# Mutating a nanobody against a YdhG-like protein

The target was a YdhG-like domain-containing protein from Acidithiobacillus.

Target sequence: METAIMKSYPANFGQLAYNHDNKKRFLDESAKLLRAVAKAFPWMTGKVSKNPAGIAVGGAVYLHLEHPDKSRGILVTITHSACGGRSDGVLCYAQHRLPDIRGKLTRIPVSVPNRYLDISPEAITHAVQRMLTETVL

Starting nanobody, numbered sequentially along the chain: QVQLQESGGGLVQPGGSLRLSCAASGSSDPFDIMGWYRQPPGKQREWVATILLYGSAMYADSVKGRFAISRDNAKNTVYLQMNDLKPEDTAVYYCNAIDIDDDSWGQGTQVTVSS

Computed backbone of the complex, before any changes:
């Protein structure tokens, strides 16, 4: 009986063979998850983008969250790397983004330690919420 | 099919309290993210509060300190306790539930705060 598994992010992407179909499914499911996270921050602008990467590098999916006044941003990354012909795993982490000298948030995150996260809408949303209350220098 | 049903709206005097409830049916698991939105007369829908699966909550600045969101995962129900109500809190209040597959809304419940 397959009921609850249809409502969760597939746990086995890191163990699947590296091929076009598995990469496409990874990108699509990761984007779906990050779009759900974006909806939790309706006062922010959220954009989801996919990077399928080259054949020797796994793909990534990004959520770019920006406050409308450009005072802060957060980048969430879900990445699927393949090294040595096998997937090594799927990672999720978040990073602060700050305005540049012109007051615009760039795609380049502020250099801070990555915040590695469990891959679920709840865990990612919780981490973003905590980051938004922080002062970043 | 997920269905959300709000209840507990009504007419209340300024300074009064109301408790809204939203029961979710059609899902075997609790939602990752649940929340409340409101639509004041003649205005666009605005976010009020969000609660995550394990109880972490976020609030709009206009309601912080006066409203409290909570959930009962066994009943698949989210609540909004509204205290110290003001005329500007008058709105139709909508429940929202989100997980990876679903983004569901209730029909709304009217809250009117007037003297």
């Amino acid at each position: 009986m397959e009921t609850a598994i249809m409502k969760s992010y597939p746990a086995n992407f890191g163990q699947l063979a590296y091929n076009h179909d598995n990469k496409k499914r990874f990108l699509d499911e990761s984007a779906k998850l990050l779009r759900a996270v974006a909806k939790a921050f309706p006062w922010m602008t959220g954009k989801v983008s996919k990077n399928p990467a080259g054949i020797a590098v796994g793909g990534a999916v990004y959520l770019h969250l920006e406050h409308p006044d450009k005072s802060r941003g957060i980048l969430v990354t879900i990445t699927h790397s393949a090294c040595g012909g096998r997937s090594d795993g799927v990672l999720c982490y978040a990073q602060h983004r700050l305005p540049d000298i012109r007051g615009k948030l760039t795609r380049i995150p502020v250099s801070v330690p990555n915040r590695y996260l469990d891959i679920s809408p709840e865990a990612i949303t919780h981490a973003v919420q905590r980051m938004l209350t922080e002062t970043v220098l | 099919q997920v269905q959300l049903q709000e209840s507990g709206g009504g007419l209340v005097q300024p300074g009064g309290s109301l408790r809204l409830s939203c029961a979710a049916s059609g899902s075997s698991d609790p939602f990752d993210i649940m929340g409340w939105y409101r639509q004041p007369p003649g205005k666009q829908r605005e976010w009020v509060a969000t609660i995550l699966l394990y109880g972490s909550a976020m609030y709009a600045d206009s309601v912080k300190g006066r409203f409290a969101i909570s959930r009962d995962n066994a009943k698949n129900t989210v609540y909004l306790q509204m205290n110290d109500l003001k005329p500007e809190d008058t709105a139709v209040y909508y429940c929202n539930a989100i997980d990876i597959d679903d983004d569901s809304w209730g029909q709304g419940t009217q809250v009117t705060v007037s003297s």

None of these binders was made or assayed, so every structure and outcome is a prediction.

Trial 1. T50D and M58R, both in the binder's CDR2, were together predicted to be strongly damaging. In the parent (the best design so far, here the starting one), T50 had only grazed the target's A40, while M58 lay against its W43 and Q129. The variant could not be placed on the target with confidence. Putting charges beside a largely nonpolar patch probably cost more in lost hydration than it returned, although neither mutation could be blamed individually. Both were dropped.

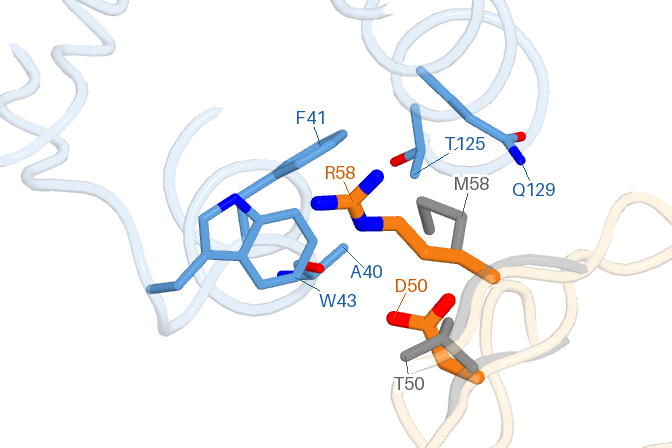
T50D and M58R laid onto the parent's pose near target A40, W43 and Q129, with old side chains gray, new ones orange and target residues blue. The close-ups each come from a single predicted structure, whose polar contacts are dashed; the text goes by what most predictions agree on, which may be fewer bonds.

Trial 2. Pairing A57T in CDR2 with I100N in CDR3 was predicted to be tolerated, with no clear gain or loss. Position 57 kept its backbone hydrogen bond to target Q129. I100 had nestled among the target's K7, S8, Y9, K32 and L33, and asparagine exchanged that packing for a hydrogen bond to S8. Next door, the binder's D101 moved its salt bridge from target K32 to R35, while resting against K32 and gaining a backbone hydrogen bond to K39. The new polar contacts brought no net benefit, and the parent stayed.

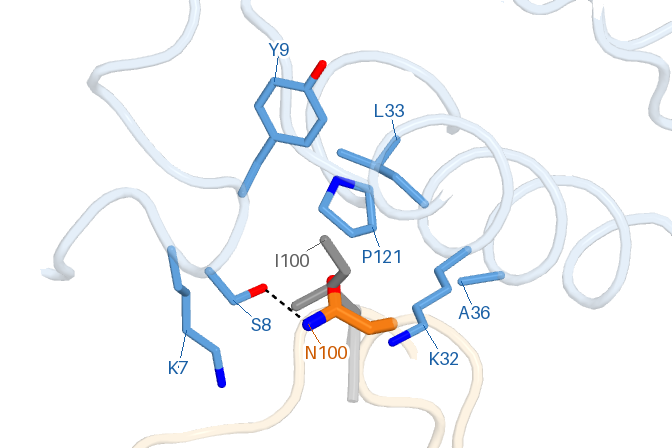
I100N among target K7, S8, Y9, K32 and L33.

Trial 3. On its own, A57T was predicted to be advantageous, and it was carried forward. The contacts did not explain the gain, since threonine made the same backbone hydrogen bond to target Q129 as alanine. A β-branched residue favors an extended backbone, so it may have steadied this end of CDR2. The result also suggested that I100N had cancelled a benefit in trial 2, perhaps because position 100 was better served by a nonpolar side chain.

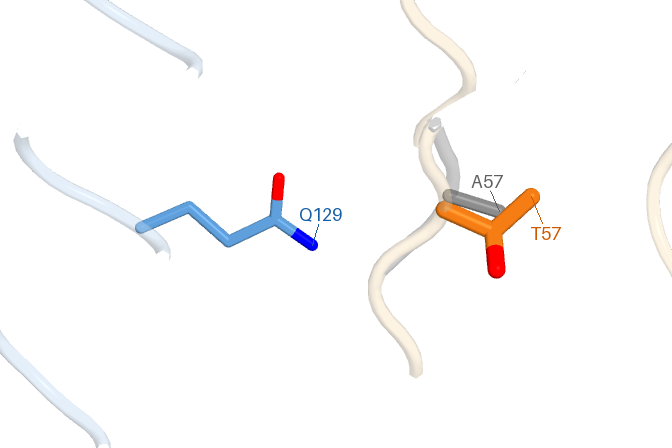
A57T beside target Q129.

Trial 4. The combination of D29E in CDR1 and M58Y in CDR2 was predicted to be severely damaging. The longer E29 lay against target K7, which aspartate had only brushed. Y58 kept the methionine's contact with target Q129 and added a hydrogen bond to H126, and the binder's I33 and I98 picked up target T125 and A40, respectively. However, binder S56 and T57 both lost their hydrogen bonds to Q129, and framework W47 came away from target P42. The bulky ring may have displaced this edge of the interface, though the effect of D29E could not be separated out. Neither mutation was kept.

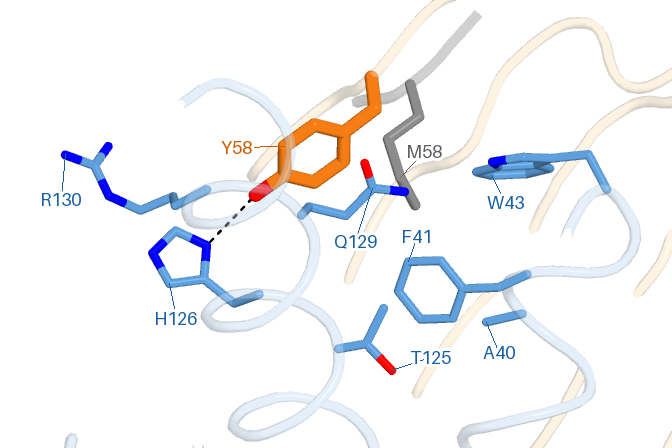
M58Y near target W43, H126 and Q129.

Trial 5. I33V, which removed a single carbon from CDR1, was predicted to be highly damaging and was discarded. The isoleucine had rested on A40, in a target helix, whereas the valine variant had no reliable bound arrangement. Because alanine projects so little, the binder has to supply the reach at such a contact, and valine may simply have been too short.

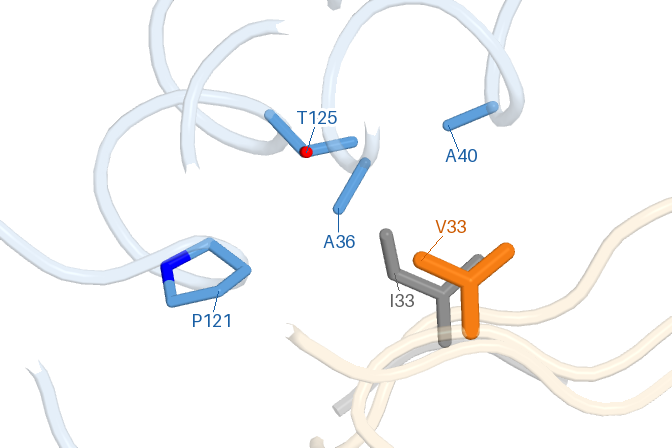
I33V with target A36, A40, P121 and T125.

Trial 6. The prediction for P30T, in CDR1, was that it was damaging. Neither proline nor threonine made a lasting contact with the target, but the binder's nearby S27 lost its hydrogen bond to target K7. The effect was therefore probably indirect: proline restricts the backbone, and replacing it may have altered how this version of the loop met the target. The parent was retained.

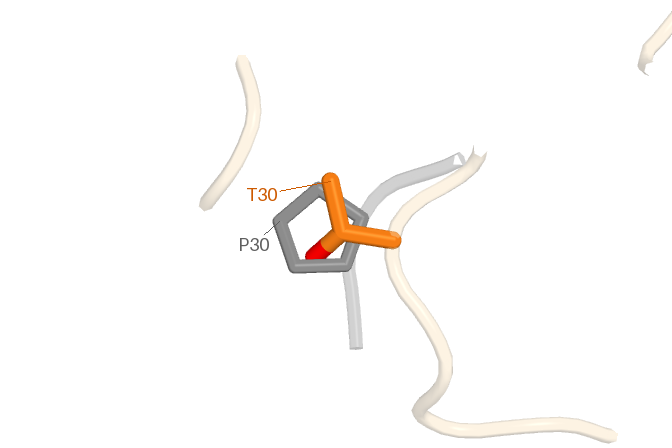
P30T, with no target residue close enough to be drawn.

Trial 7. Changing two CDR1 neighbors, D32N and I33Q, was predicted to be very damaging, and both were rejected. D32 had sat against target P121 and I33 against A40, but no convincing complex emerged for the variant. Glutamine offered a polar amide to a methyl group that could not hydrogen bond with it. Taken with trial 5, this suggested that position 33 needed both length and nonpolar character, although removing the charge at 32 may also have contributed.

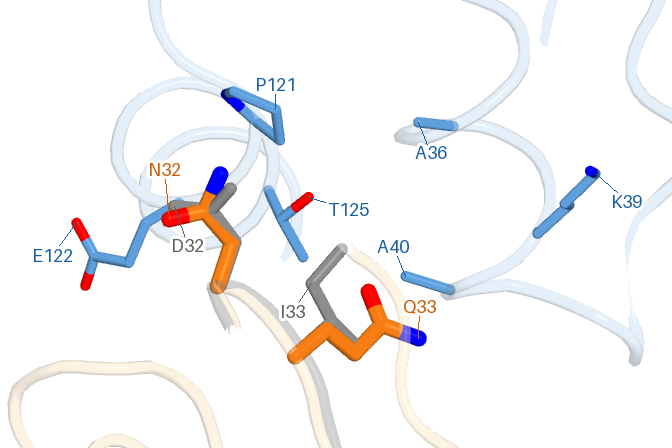
D32N and I33Q laid onto the parent's pose near target A40, P121 and E122.

Trial 8. D29F in CDR1 together with I100V in CDR3 was predicted to be advantageous. Where D29 had scarcely reached target K7, the phenylalanine spread across E2, T3 and K7 near the target's N-terminus. V100 held on to target K32 and L33 and exchanged S8 and Y9 for I5. The binder's D32 gained a hydrogen bond to the backbone of target E122, and I33 reached P121. Against this, binder S27 and D99 lost their hydrogen bond and salt bridge, respectively, to K7, and S56 lost its bond to Q129. The added packing plausibly outweighed those polar losses, but the credit belonged to the pair, and both passed into the new parent.

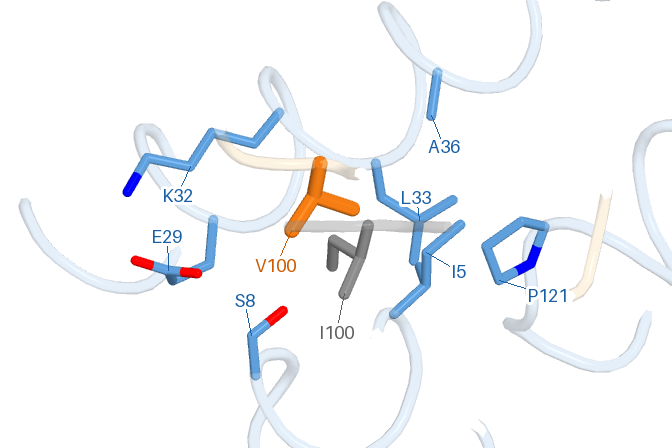
I100V among target I5, S8, K32 and L33.

Trial 9. In CDR2, L53T was predicted to be strongly damaging. Leucine had leaned on the target's helical E122, and with threonine the binder no longer found a well-defined position. Despite its charged tip, glutamate has a hydrocarbon stem that a leucine can cover, and the shorter, more polar threonine probably did this poorly. L53 stayed.

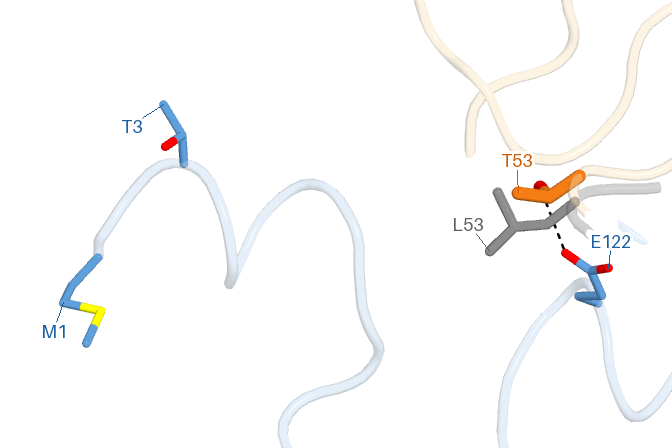
L53T near target M1, T3 and E122.

Trial 10. The adjacent Y54S was also predicted to be severely damaging. Tyrosine had lain against target E122, whereas serine hydrogen bonded to that residue, including through the backbone. Binder L53 gained a backbone bond to E122 as well, S56 switched from target H126 to Q129, and V100 lost touch with target K32. The new hydrogen bonds apparently could not replace the broad surface of the ring, perhaps because an exposed glutamate is already well satisfied by water. The tyrosine was kept.

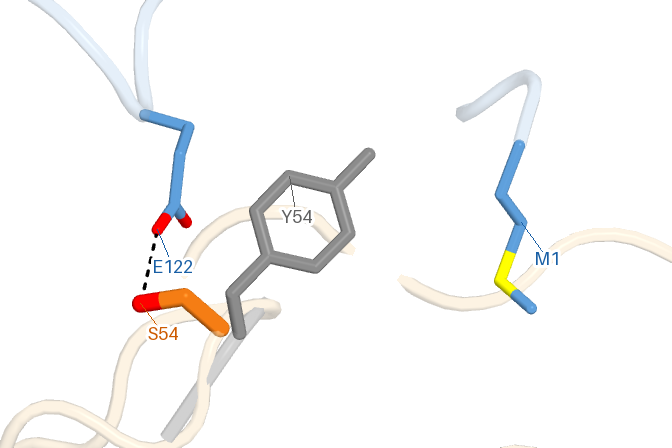
Y54S with target M1 and E122.

Trial 11. L53R with Y54P was predicted to be highly damaging. These mutations replaced both CDR2 side chains that had flanked target E122 at the tip of the loop, and the variant gave no dependable model of the complex. Arginine could in principle have paired with the glutamate, but proline removed the aromatic ring and constrained the turn. Either mutation could have been responsible, and neither was adopted.

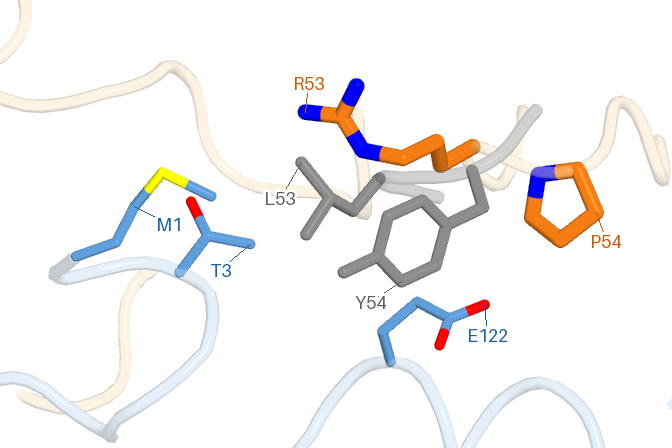
L53R and Y54P near target M1, T3 and E122.

Trial 12. P30T returned alongside D102I in CDR3, and the pair was predicted to be advantageous and became part of the parent. P30 had by now been resting on target M1, whereas T30 only skimmed K7. D102 had lacked a stable partner, and I102 lightly touched target I5. The more telling changes lay elsewhere: binder F29 traded target E2 for M6, D32 formed a salt bridge with K7, and D99 settled against the same lysine, while M58 lost target F41. The target's N-terminal segment seemed to have found a better seat. Since P30T had been damaging in trial 6, either D102I compensated for it or its effect differed once F29 and V100 were present.

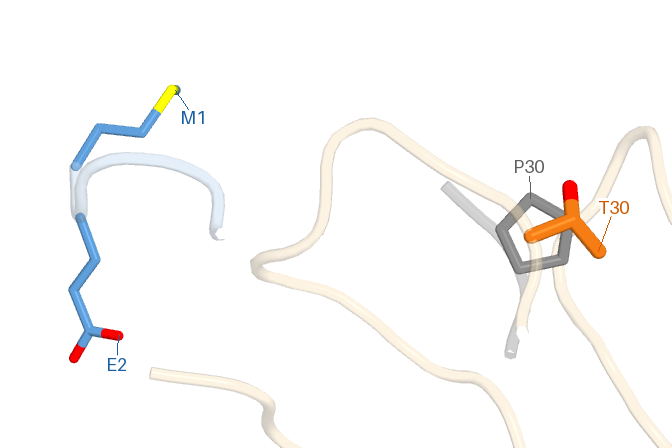
P30T near target M1 and E2.

Trial 13. Two serine mutations, F29S in CDR1 and Y54S in CDR2, were predicted to be very damaging. F29 had covered the target's I5, M6 and K7, and Y54 its E122; without these rings, the binder's placement became uncertain. Y54S had already been severely damaging alone, so the trial could not establish how much F29 mattered. The parent was unchanged.

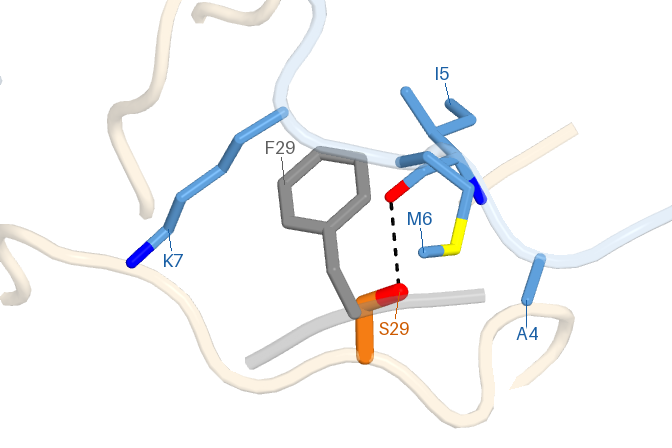
F29S beside target A4, I5, M6 and K7.

Trial 14. G26R, in CDR1, was predicted to be tolerated but essentially neutral. The glycine had made a main-chain hydrogen bond with the backbone of target I5. Arginine gave this up for a glancing contact with T3, and binder D99 no longer lay against target K7. That so large a substitution mattered so little suggested that this position was peripheral. With no improvement, G26 remained.

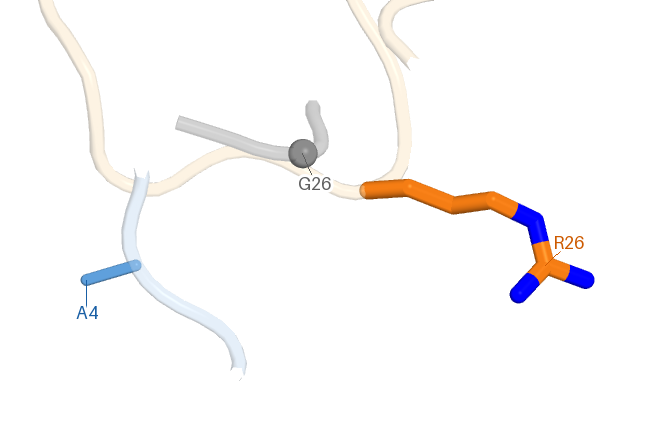
G26R near target A4.

Trial 15. Neutralizing two CDR3 aspartates with D99N and D103T was predicted to be strongly damaging. D99 had lain along target K7 and D103 along K39, each forming a salt bridge, and the variant could not be docked with any certainty. Asparagine and threonine can hydrogen bond but cannot offset a lysine's charge, so lost electrostatic pairing was the likely cause, though the share of each was unknown. Both aspartates were retained.

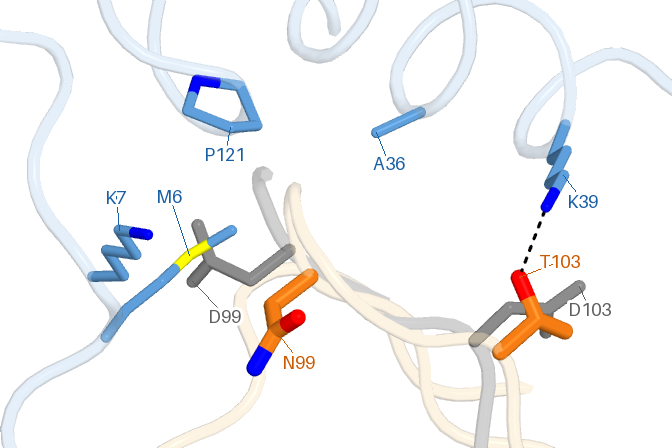
D99N and D103T with target K7, A36 and K39.

The best design was therefore that of trial 12, carrying D29F, P30T, A57T, I100V and D102I. It was predicted to be far better than the starting nanobody, with moderate confidence in the modelled interface.

Final sequence: QVQLQESGGGLVQPGGSLRLSCAASGSSFTFDIMGWYRQPPGKQREWVATILLYGSTMYADSVKGRFAISRDNAKNTVYLQMNDLKPEDTAVYYCNAIDVDIDSWGQGTQVTVSS

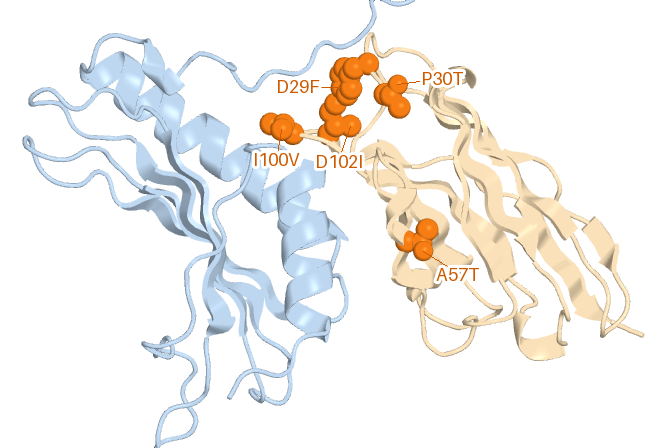
The whole final complex, with the target pale blue, the binder pale orange and side chains that differ from the start shown as orange spheres.

Overall, the predictions favored close packing on the target's helices, supported by acidic residues facing its lysines. The clearest preferences were for binder I33 against target A40 and P121, and for L53 and Y54 against E122, where shorter or more polar replacements fared badly even when they added hydrogen bonds. Position 100 appeared to suit a branched nonpolar side chain beside target K32 and L33. An aromatic residue at 29 covered target I5 to K7, although its benefit was never isolated. Near target Q129, the models favored threonine at 57 and the original methionine at 58, the latter judged only from paired mutations.

In the final model, binder D32 and D99 paired with target K7, D101 with K32 and D103 with K39. Framework Y37 and W47 covered target P42, with W47 also reaching W43, while L52 and I98 lay against the helices, though none of these four was varied. The predictions argued against trimming the side chains at 33, 53 and 54, introducing charges together at 50 and 58, or neutralizing D99 and D103 at once.